Fitting an antibody to a Rickettsiales HIT family protein

A glutamate on a loop of this HIT family protein from Rickettsiales sits where several side chains of an antibody's light chain converge. The antibody is an Fv fragment, and its heavy chain lies along a nearby helical stretch rich in lysine and arginine. All structures here are computed, as is every verdict on whether a change helps, harms or preserves binding.

The target sequence is MTFKLDKTLEKDSKFVMDLELSQVRLINNSDFPWVILVPRREDIIEITDLEEDDYTKLMEEIRIVAGGVQEEFTPDKLNIATLGNVVSQMHFHIIARYQNDELYPKPVWGCKFTNYGDMQMQKRIRSLKNTIATRALREDGEIATNSEK

The starting antibody is VH: EVQLQESGPSLVKPSQTLSLTCSVTGDSVTNMAWSWIRKFPGNKLEYMGYILHLISTRYHPSLKSRISITRDTSKNQHYLQLSSVTTEDTATYYCANVEMDYWGEGTLVTVSA VL: DIVLTQSPATLSVTPGDSVSLSCRASQSIGKKLHWYQQKSHESPRLLIKYTTISQSGIPSRFSGSGSGTDFTLSINSVETEDFGMYFCQQTNKWYPTFGGGTKLEIK

Predicted complex (target, then binder):
């Protein structure tokens, strides 16, 4: 077992939390709430490289994290994608988009990065971690849409 | 470093409401999701529920009718209330974050006539 | 609900021994099984998340394995500071549940 995060992903993002299969990271661009999931498996380039159980687990984790991003940021739209043209190690992007954000309706690919301040970064990481962890405690396959009163 | 501390009465009579406070230092109560866990005599642990920093709460089904977890941002505290207690609610009560990597010291509450 | 059964209930060992603590789930929980240590008069301490992921500051002598319904916490060369209670916990299904614990004690 020797999962090693790509150095470019490590440089361009900060650790948020571990899920069962994936590591969740926050992309260092304060203009967009932007996370990635990186499956902790060796030699995975494409989704088709995953064993069936890992593929299923990855889809569940994407849904959990996407729900967390929706809850935290109330976006007008989520963009969920994987490209891998620069960094071949498999990673899924989950990005909160707003109709009035700087690039809407264009994708964020190739945008200039505005780095977080240290305090701002840590606050966002902590908030994301808590929201995603709370959702991960739910029954498998259910989306939490209500508070219990 | 985030630190948690429980406080409240150590003795509660049956049918009363158990009220506990968790004081948070080293971070804001709004920046984390908070849990309450209790440990019964005999080392049985029970996850009671959580509050997400906005308004989201979720509770153990067996406690749902009697439990309330709330927060007060001005005091940097969150609270557990458990109504209609019986001797079976005697336990050590802990507050923790939802990831359960930060725990309070625990406070023993005895329910006795 | 998901019942976790830990065995043995008590494990008496001499420092330097290597031990394995078992946790069995009443239904499959994938790898959503976590391990805690609790020493006398202390709060629980998270050791391992998701079956195998050691937490920051946890000695390398602790390791976890398993999947589905059968899980193991291994301690290679037990040290005197390791004595205490060990609990497993599942988070596959709401609400999280804990095992009944294994007491690791000096022989």
């Amino acid at each position: 077992m020797t999962f090693k995060l790509d150095k470019t992903l490590e440089k361009d993002s900060k650790f948020v939390m571990d899920l069962e299969l994936s590591q969740v990271r926050l992309i260092n661009n304060s203009d967009f709430p932007w996370v990635i999931l990186v499956p902790r498996r060796e030699d995975i380039i494409e989704i088709t490289d995953l064993e069936e159980d890992d593929y299923t687990k990855l889809m569940e984790e994407i849904r959990i994290v996407a729900g967390g991003v929706q809850e935290e940021f109330t976006p007008d739209k989520l963009n969920i994608a994987t490209l891998g043209n620069v960094v071949s190690q498999m990673h899924f992007h989950i990005i909160a988009r707003y109709q009035n954000d700087e690039l809407y309706p264009k994708p964020v690919w190739g945008c200039k990065f505005t780095n977080y301040g240290d305090m701002q970064m840590q606050k966002r990481i902590r908030s994301l971690k808590n929201t995603i962890a709370t959702r991960a405690l739910r029954e498998d396959g259910e989306i939490a849409t209500n508070s219990e009163k | 470093e985030v630190q948690l501390q429980e406080s409240g009465p150590s003795l509660v009579k049956p049918s009363q409401t158990l009220s506990l406070t968790c004081s948070v230092t080293g971070d804001s109560v709004t920046n984390m999701a908070w849990s309450w866990i209790r440990k019964f005599p005999g080392n049985k642990l029970e996850y009671m529920g959580y509050i997400l920093h906005l308004i989201s709460t979720r509770y153990h089904p067996s406690l749902k009718s009697r439990i309330s977890i709330t927060r007060d941002t001005s005091k940097n505290q969150h609270y557990l209330q458990l109504s209609s207690v019986t001797t079976e609610d005697t336990a050590t009560y802990y507050c923790a974050n939802v990831e359960m990597d930060y725990w309070g010291e625990g406070t023993l509450v005895t329910v006795s006539a | 609900d998901i019942v976790l059964t830990q065995s043995p209930a008590t494990l008496s060992v001499t420092p330097g021994d290597s031990v394995s603590l078992s946790c069995r789930a009443s239904q499959s929980i994938g790898k959503k099984l976590h391990w805690y240590q609790q020493k006398s008069h202390e709060s629980p301490r998270l050791l391992i998340k998701y079956t195998t992921i050691s937490q920051s500051g946890i000695p390398s002598r602790f390791s976890g394995s398993g999947s589905g319904t059968d899980f193991t916490l291994s301690i290679n060369s037990v040290e005197t500071e390791d004595f205490g209670m060990y609990f497993c916990q599942q988070t596959n299904k709401w609400y999280p549940t804990f095992g009944g614990g294994t007491k690791l004690e000096i022989k």

HC and LC mark the antibody's heavy and light chains, each numbered sequentially, and residues with neither label belong to the target. Each mutant is built on, and compared with, the best design so far, called the reference.

The first mutant has aspartate in place of HC Leu54, a CDR-H2 residue with no consistent target contact. This variant is predicted to be a stronger binder than the starting design, and it becomes the reference. The pose shifts and HC Asp54 just reaches Arg138, while HC Tyr50 leaves Thr134 and LC Thr91 leaves Leu137. An acid probably suits the neighborhood of an arginine better than leucine does, although the contact is faint.

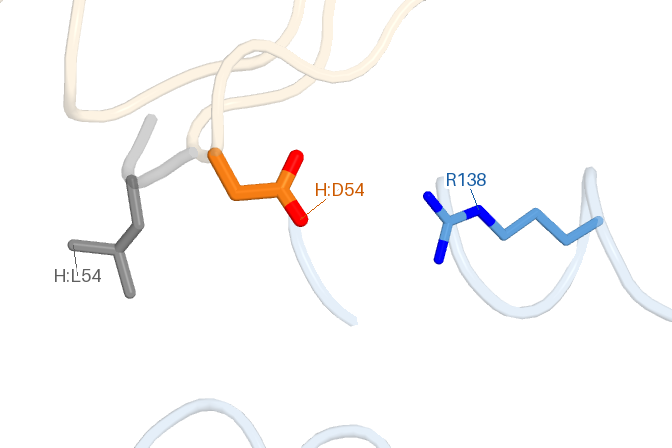
Aspartate in place of HC Leu54 near Arg138, with the old side chain gray, the new one orange and the target blue. Throughout, dashed lines are the polar contacts of just the one model drawn; the text follows the consensus of the predictions, so the two can differ.

Next come asparagine in place of HC Leu52, alanine in place of HC Asp101 and leucine in place of LC Tyr50. HC Leu52 rests on Thr134, HC Asp101 forms a salt bridge with Lys129, and LC Tyr50, in CDR-L2, lies against Asp18, Leu19 and Glu20. Following these changes, the complex shows greatly impaired predicted binding, and no reliable pose emerges. A nonpolar contact, a charge pair and an aromatic ring go at once, so the blame cannot be divided.

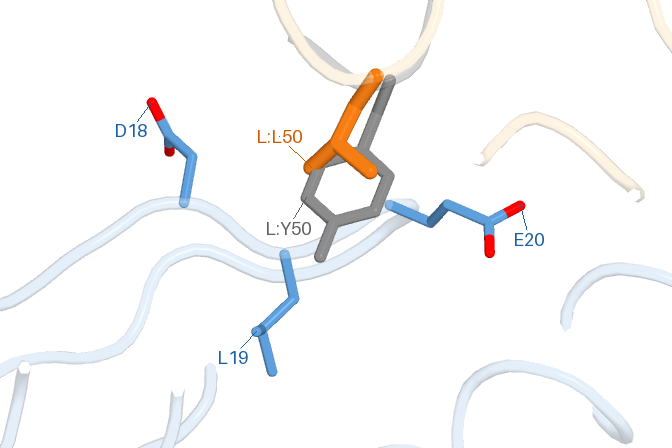
Leucine in place of LC Tyr50, with Asp18, Leu19 and Glu20.

Another mutant has only methionine in place of LC Tyr50, the ring over Asp18, Leu19 and Glu20. Owing to this change, the modelled complex weakens sharply and has no dependable pose. Methionine is hydrophobic but flexible, and it likely cannot replace a broad, flat ring.

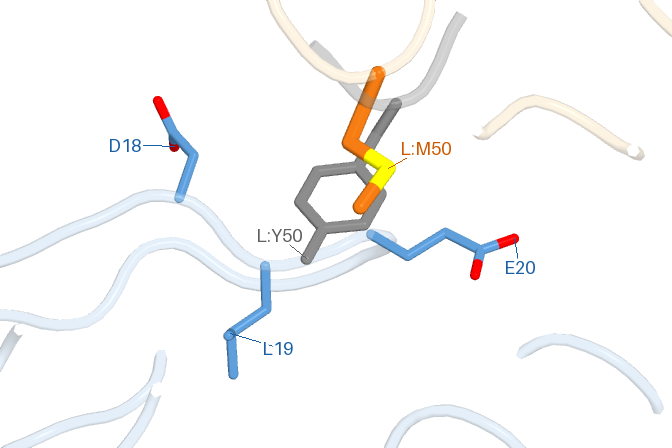
Methionine in place of LC Tyr50, with Asp18, Leu19 and Glu20.

Tryptophan in place of LC Tyr50 puts a larger ring at the same spot. This variant is about level with the reference in predicted binding, and the tyrosine stays. LC Trp50 covers the same target residues, although HC Met32 loses touch with Asn130 and LC Lys32 loses a salt bridge to Glu20. The aromatic face seems to matter more than tyrosine's hydroxyl.

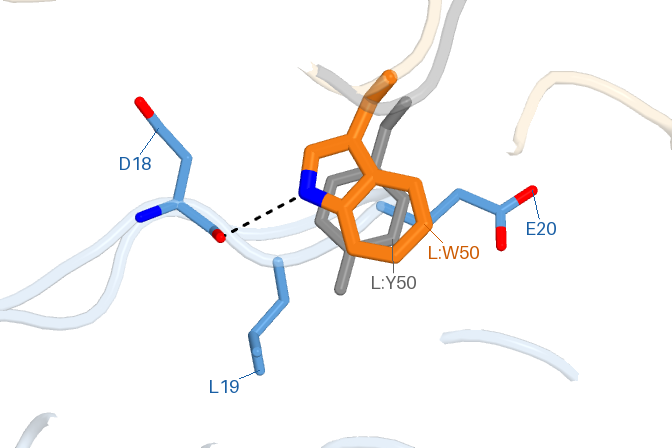
Tryptophan in place of LC Tyr50, with Asp18, Leu19 and Glu20.

Isoleucine in place of HC Ala33 is paired with leucine in place of LC Lys49. The alanine in CDR-H1 takes part in a backbone hydrogen bond with Asn130, and the framework lysine grazes Asp18. Following both changes, computed binding is severely impaired, with no trustworthy pose. Isoleucine may crowd a tight spot, or the positive charge near Asp18 may be missed.

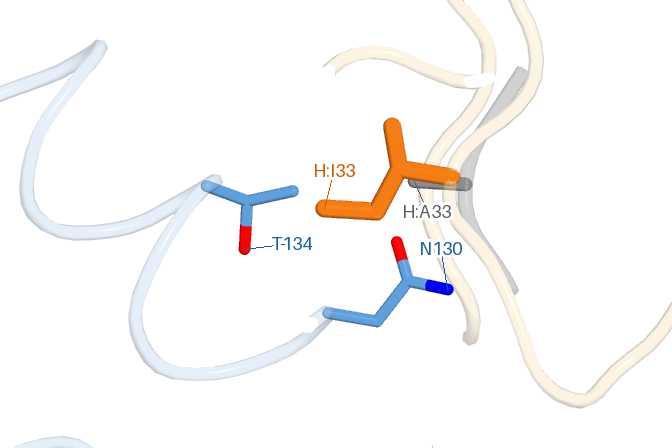
Isoleucine in place of HC Ala33, laid onto the earlier pose, with Asn130 and Thr134.

Arginine in place of LC Tyr50 offers a positive charge where the ring meets Asp18, Leu19 and Glu20. Owing to this change, the complex is expected to weaken greatly, and it finds no convincing pose. Nearby acids make arginine look sensible, but charge apparently cannot substitute for the ring's packing.

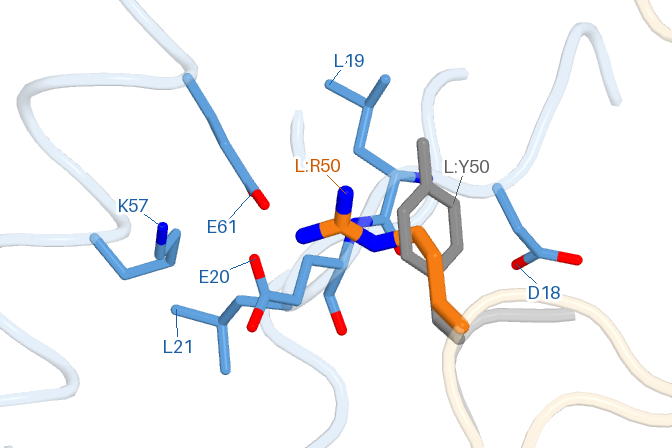
Arginine in place of LC Tyr50, laid onto the earlier pose, with target residues including Asp18, Leu19, Glu20 and Glu61.

In CDR-L3, tyrosine goes in place of LC Asn92, which has no regular contact with the target. This variant is a stronger predicted binder and takes over as the reference. LC Tyr92 makes no lasting contact either. Elsewhere, HC Asn31 gains a hydrogen bond to the Lys123 backbone and HC Arg58 settles against Glu142. LC Lys32 loses its salt bridge to Glu20 but also moves away from the like charge of Lys57. The effect looks indirect, and the contacts do not clearly explain it.

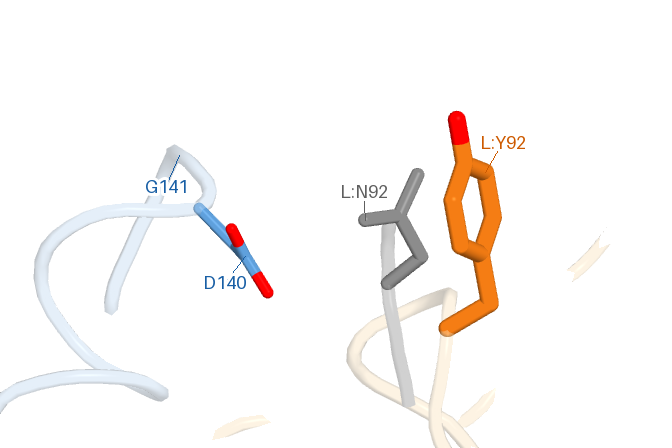
Tyrosine in place of LC Asn92, with Asp140 and Gly141.

Lysine in place of LC Tyr50 alters the side chain that now rests on Leu19 and Glu20. Following this change, the complex shows much poorer predicted binding. The antibody adopts a different pose, with LC Lys50 in a salt bridge to Glu139. That bridge comes with leaving the original patch, again suggesting that a ring holds the light chain there.

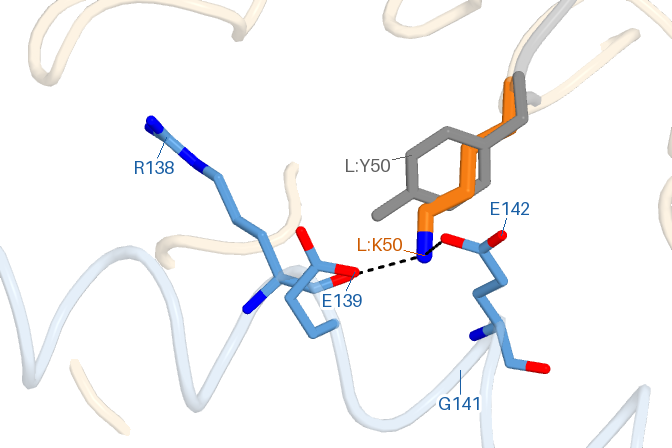
Lysine in place of LC Tyr50, with the old binder laid onto the new pose, near Arg138, Glu139, Gly141 and Glu142.

In CDR-H1, aspartate goes in place of HC Gly26, which brushes Arg126. Owing to this change, the modelled complex weakens, and the glycine stays. HC Asp26 finds no stable partner, and HC Asn31 loses its hydrogen bond to the Lys123 backbone. The loop may depend on glycine's backbone freedom.

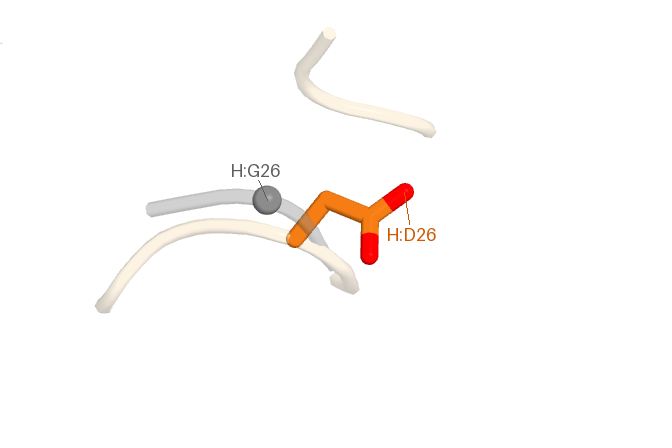
Aspartate in place of HC Gly26, with no target residue close enough to draw.

Proline in place of HC Ser56 changes a CDR-H2 residue that lightly touches Arg138, Ile143 and Ala144. This variant is predicted to be a weaker binder than the reference. The pose shifts, HC Pro56 has no consistent contact, and HC Arg58 parts from Glu142. HC Asn31 trades its Lys123 bond for one with Asn130, and new packing on Arg138 and Ala133 does not compensate. Proline's rigid backbone may reshape the loop unfavorably.

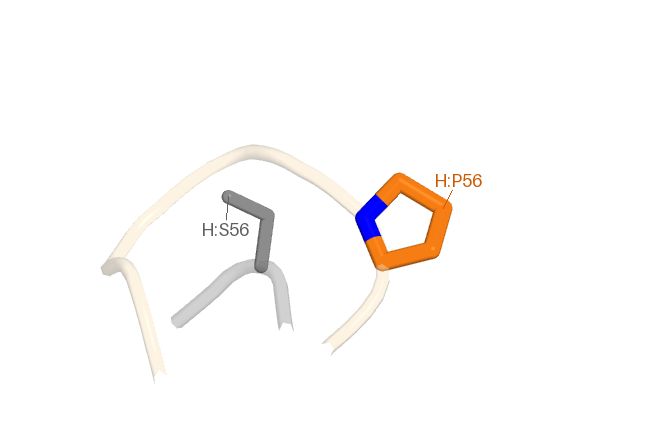
Proline in place of HC Ser56, with the old binder laid onto the new pose and no target residue close enough to draw.

Histidine in place of HC Asp54 comes with valine in place of HC Tyr59. The aspartate by now forms a salt bridge with Arg138, while the tyrosine only skims Asn146. Following these changes, predicted binding falls steeply and the pose is unresolved. Losing the charge pair is a plausible cause, though the valine may contribute.

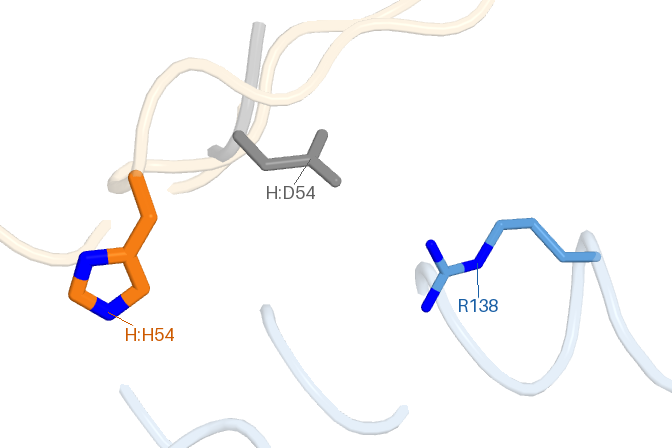
Histidine in place of HC Asp54, with Arg138.

Glutamate goes in place of HC Val29, a CDR-H1 residue with no persistent target contact. Owing to this change, the computed complex strengthens, and the mutant becomes the reference. In a shifted pose, HC Glu29 forms salt bridges with Lys123 and Arg126. HC Asp27 swaps its own Arg126 bridge for a backbone hydrogen bond, HC Val2 leaves Arg126, and HC Asn31 moves from Lys123 to Ser127 and Asn130. Unlike aspartate at HC position 26, this acid reaches the basic side chains, which probably explains the gain.

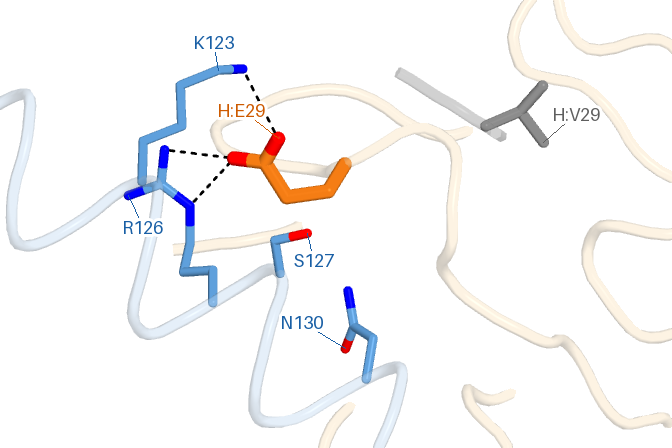
Glutamate in place of HC Val29, with the old binder laid onto the new pose, beside Lys123, Arg126, Ser127 and Asn130.

The next mutant has serine in place of HC Asn31, leucine in place of HC Tyr50 and alanine in place of HC Asp54. The asparagine hydrogen-bonds to Ser127, Asn130 and Thr131, the tyrosine leans on Leu137, and the aspartate pairs with Arg138. This variant is a far weaker predicted binder, without a credible pose. Each replacement shrinks a side chain that touches the helix, so any of them could be responsible.

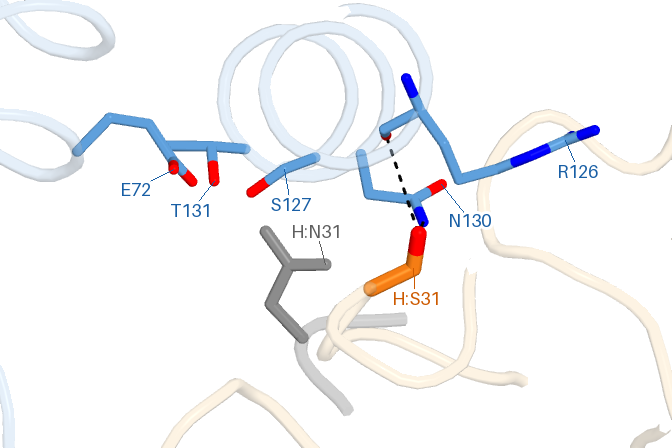
Serine in place of HC Asn31, with Glu72, Arg126, Ser127, Asn130 and Thr131.

Arginine in place of LC Lys32 is combined with valine in place of LC Ile53. The lysine lies against Glu20, pairs with Asp140 and sits near Lys57, while the isoleucine contacts Asp18 and Arg40. Following these changes, the complex shows improved predicted binding, and both are carried forward. LC Arg32 bridges Glu20 as well as Asp140, though Lys57 is still close, and LC Val53 keeps the isoleucine's contacts. Arginine's broad charged head may be better at spanning the acids, but neither change is tested alone.

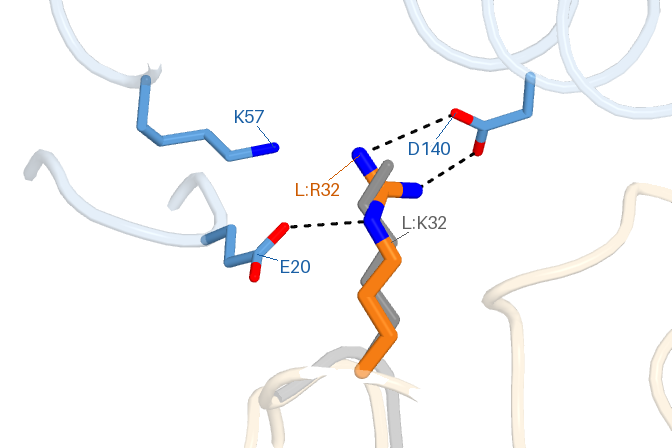
Arginine in place of LC Lys32, with Glu20, Lys57 and Asp140.

Another mutant has serine in place of LC Gly30, threonine in place of LC Lys31 and lysine in place of LC Trp94. The glycine has no regular contact, the old lysine grazes Glu20, and the tryptophan rests on Gly141. Owing to these changes, the modelled complex strengthens, giving a new reference. The pose shifts so that LC Ser30 hydrogen-bonds to Glu20 and Lys57, and LC Thr31 to Glu20, while LC Lys94 only brushes Ala144. LC Arg32 moves clear of Lys57, and HC Asn31 gains a hydrogen bond to Glu72. Small hydroxyl side chains plausibly suit a spot where opposite charges sit together, though the credit belongs to the set.

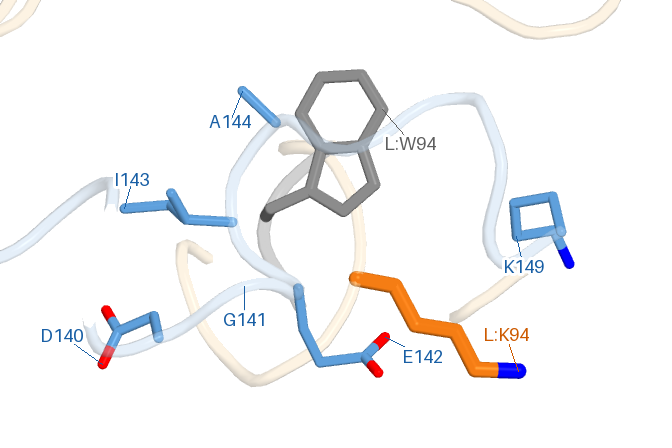
Lysine in place of LC Trp94, with the target stretch from Asp140 to Ala144, and Lys149.

Isoleucine in place of HC Leu52 comes with serine in place of LC Tyr50 and tryptophan in place of LC Lys94. The leucine sits against Thr134 and Arg138, the tyrosine covers Leu19 and Glu20, and the lysine is just within reach of Ala144. This variant is expected to bind far more weakly than the reference, and no reliable pose is found. Given the earlier single mutants, the missing ring is the leading suspect.

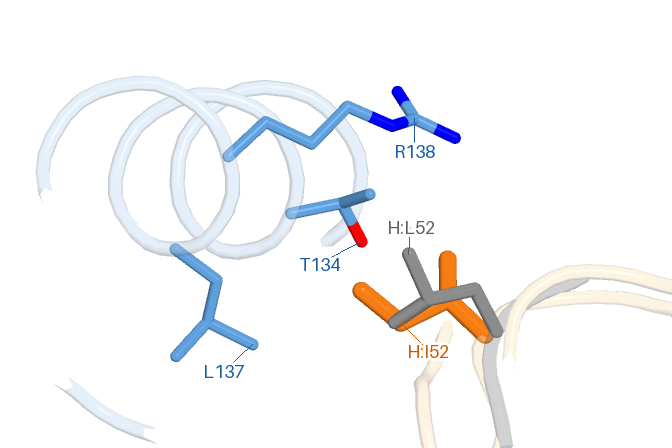
Isoleucine in place of HC Leu52, laid onto the earlier pose, with Thr134, Leu137 and Arg138.

A further mutant has leucine in place of HC Arg58, lysine in place of LC Tyr50 and serine in place of LC Tyr95. The arginine skims Gly141, Ala144 and Thr145, LC Tyr50 lies on Leu19 and Glu20, and LC Tyr95 has no lasting contact. Following these changes, predicted binding is badly impaired and the pose is uncertain. The lysine was very costly alone in an earlier reference, so it may be enough to explain this.

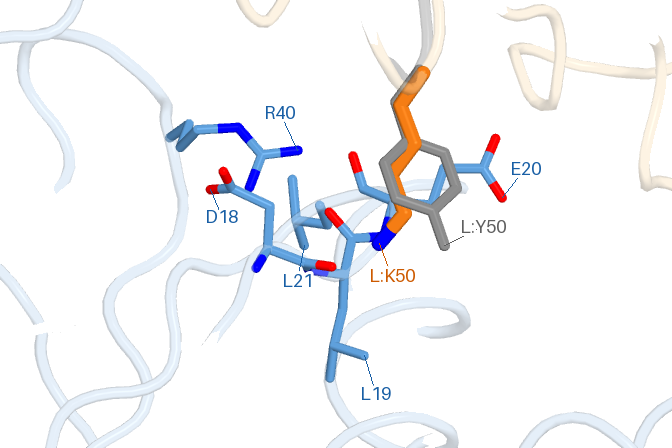
Lysine in place of LC Tyr50, laid onto the earlier pose, with Asp18, Leu19, Glu20, Leu21 and Arg40.

The best design overall carries HC Glu29 and HC Asp54, together with LC Ser30, LC Thr31, LC Arg32, LC Val53, LC Tyr92 and LC Lys94. It is predicted to bind far better than the starting antibody, with an interface modelled at high confidence.

Its sequence is VH: EVQLQESGPSLVKPSQTLSLTCSVTGDSETNMAWSWIRKFPGNKLEYMGYILHDISTRYHPSLKSRISITRDTSKNQHYLQLSSVTTEDTATYYCANVEMDYWGEGTLVTVSA VL: DIVLTQSPATLSVTPGDSVSLSCRASQSISTRLHWYQQKSHESPRLLIKYTTVSQSGIPSRFSGSGSGTDFTLSINSVETEDFGMYFCQQTYKKYPTFGGGTKLEIK

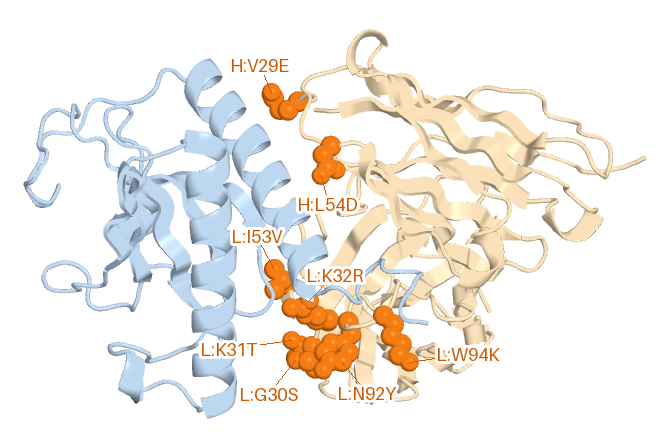
The whole final complex, with the target pale blue, the binder pale orange and the side chains that differ from the start as orange spheres.

Along the target's helical stretch, the predictions favor acids that reach its basic residues: HC Glu29 for Lys123 and Arg126, HC Asp54 for Arg138, and the original HC Asp101 for Lys129. Between them, HC Asn31 supplies hydrogen bonds around Ser127, Asn130 and Thr131, while HC Tyr50, HC Leu52 and HC Val98 offer nonpolar surface to Thr134 and Leu137. Those original residues were changed only in combination, if at all, so their individual worth is less certain.

Around Glu20, the predictions favor an aromatic ring at LC position 50, either tyrosine or tryptophan. They also favor a CDR-L1 with small hydroxyl side chains at positions 30 and 31 and an arginine at 32 that reaches both Glu20 and Asp140. Tyrosine at LC position 92 is preferred to asparagine, for unclear reasons. They argue against aspartate at HC position 26, proline at HC position 56 and, most consistently, trading the ring at LC position 50 for a flexible or positively charged side chain, however inviting the nearby acids look.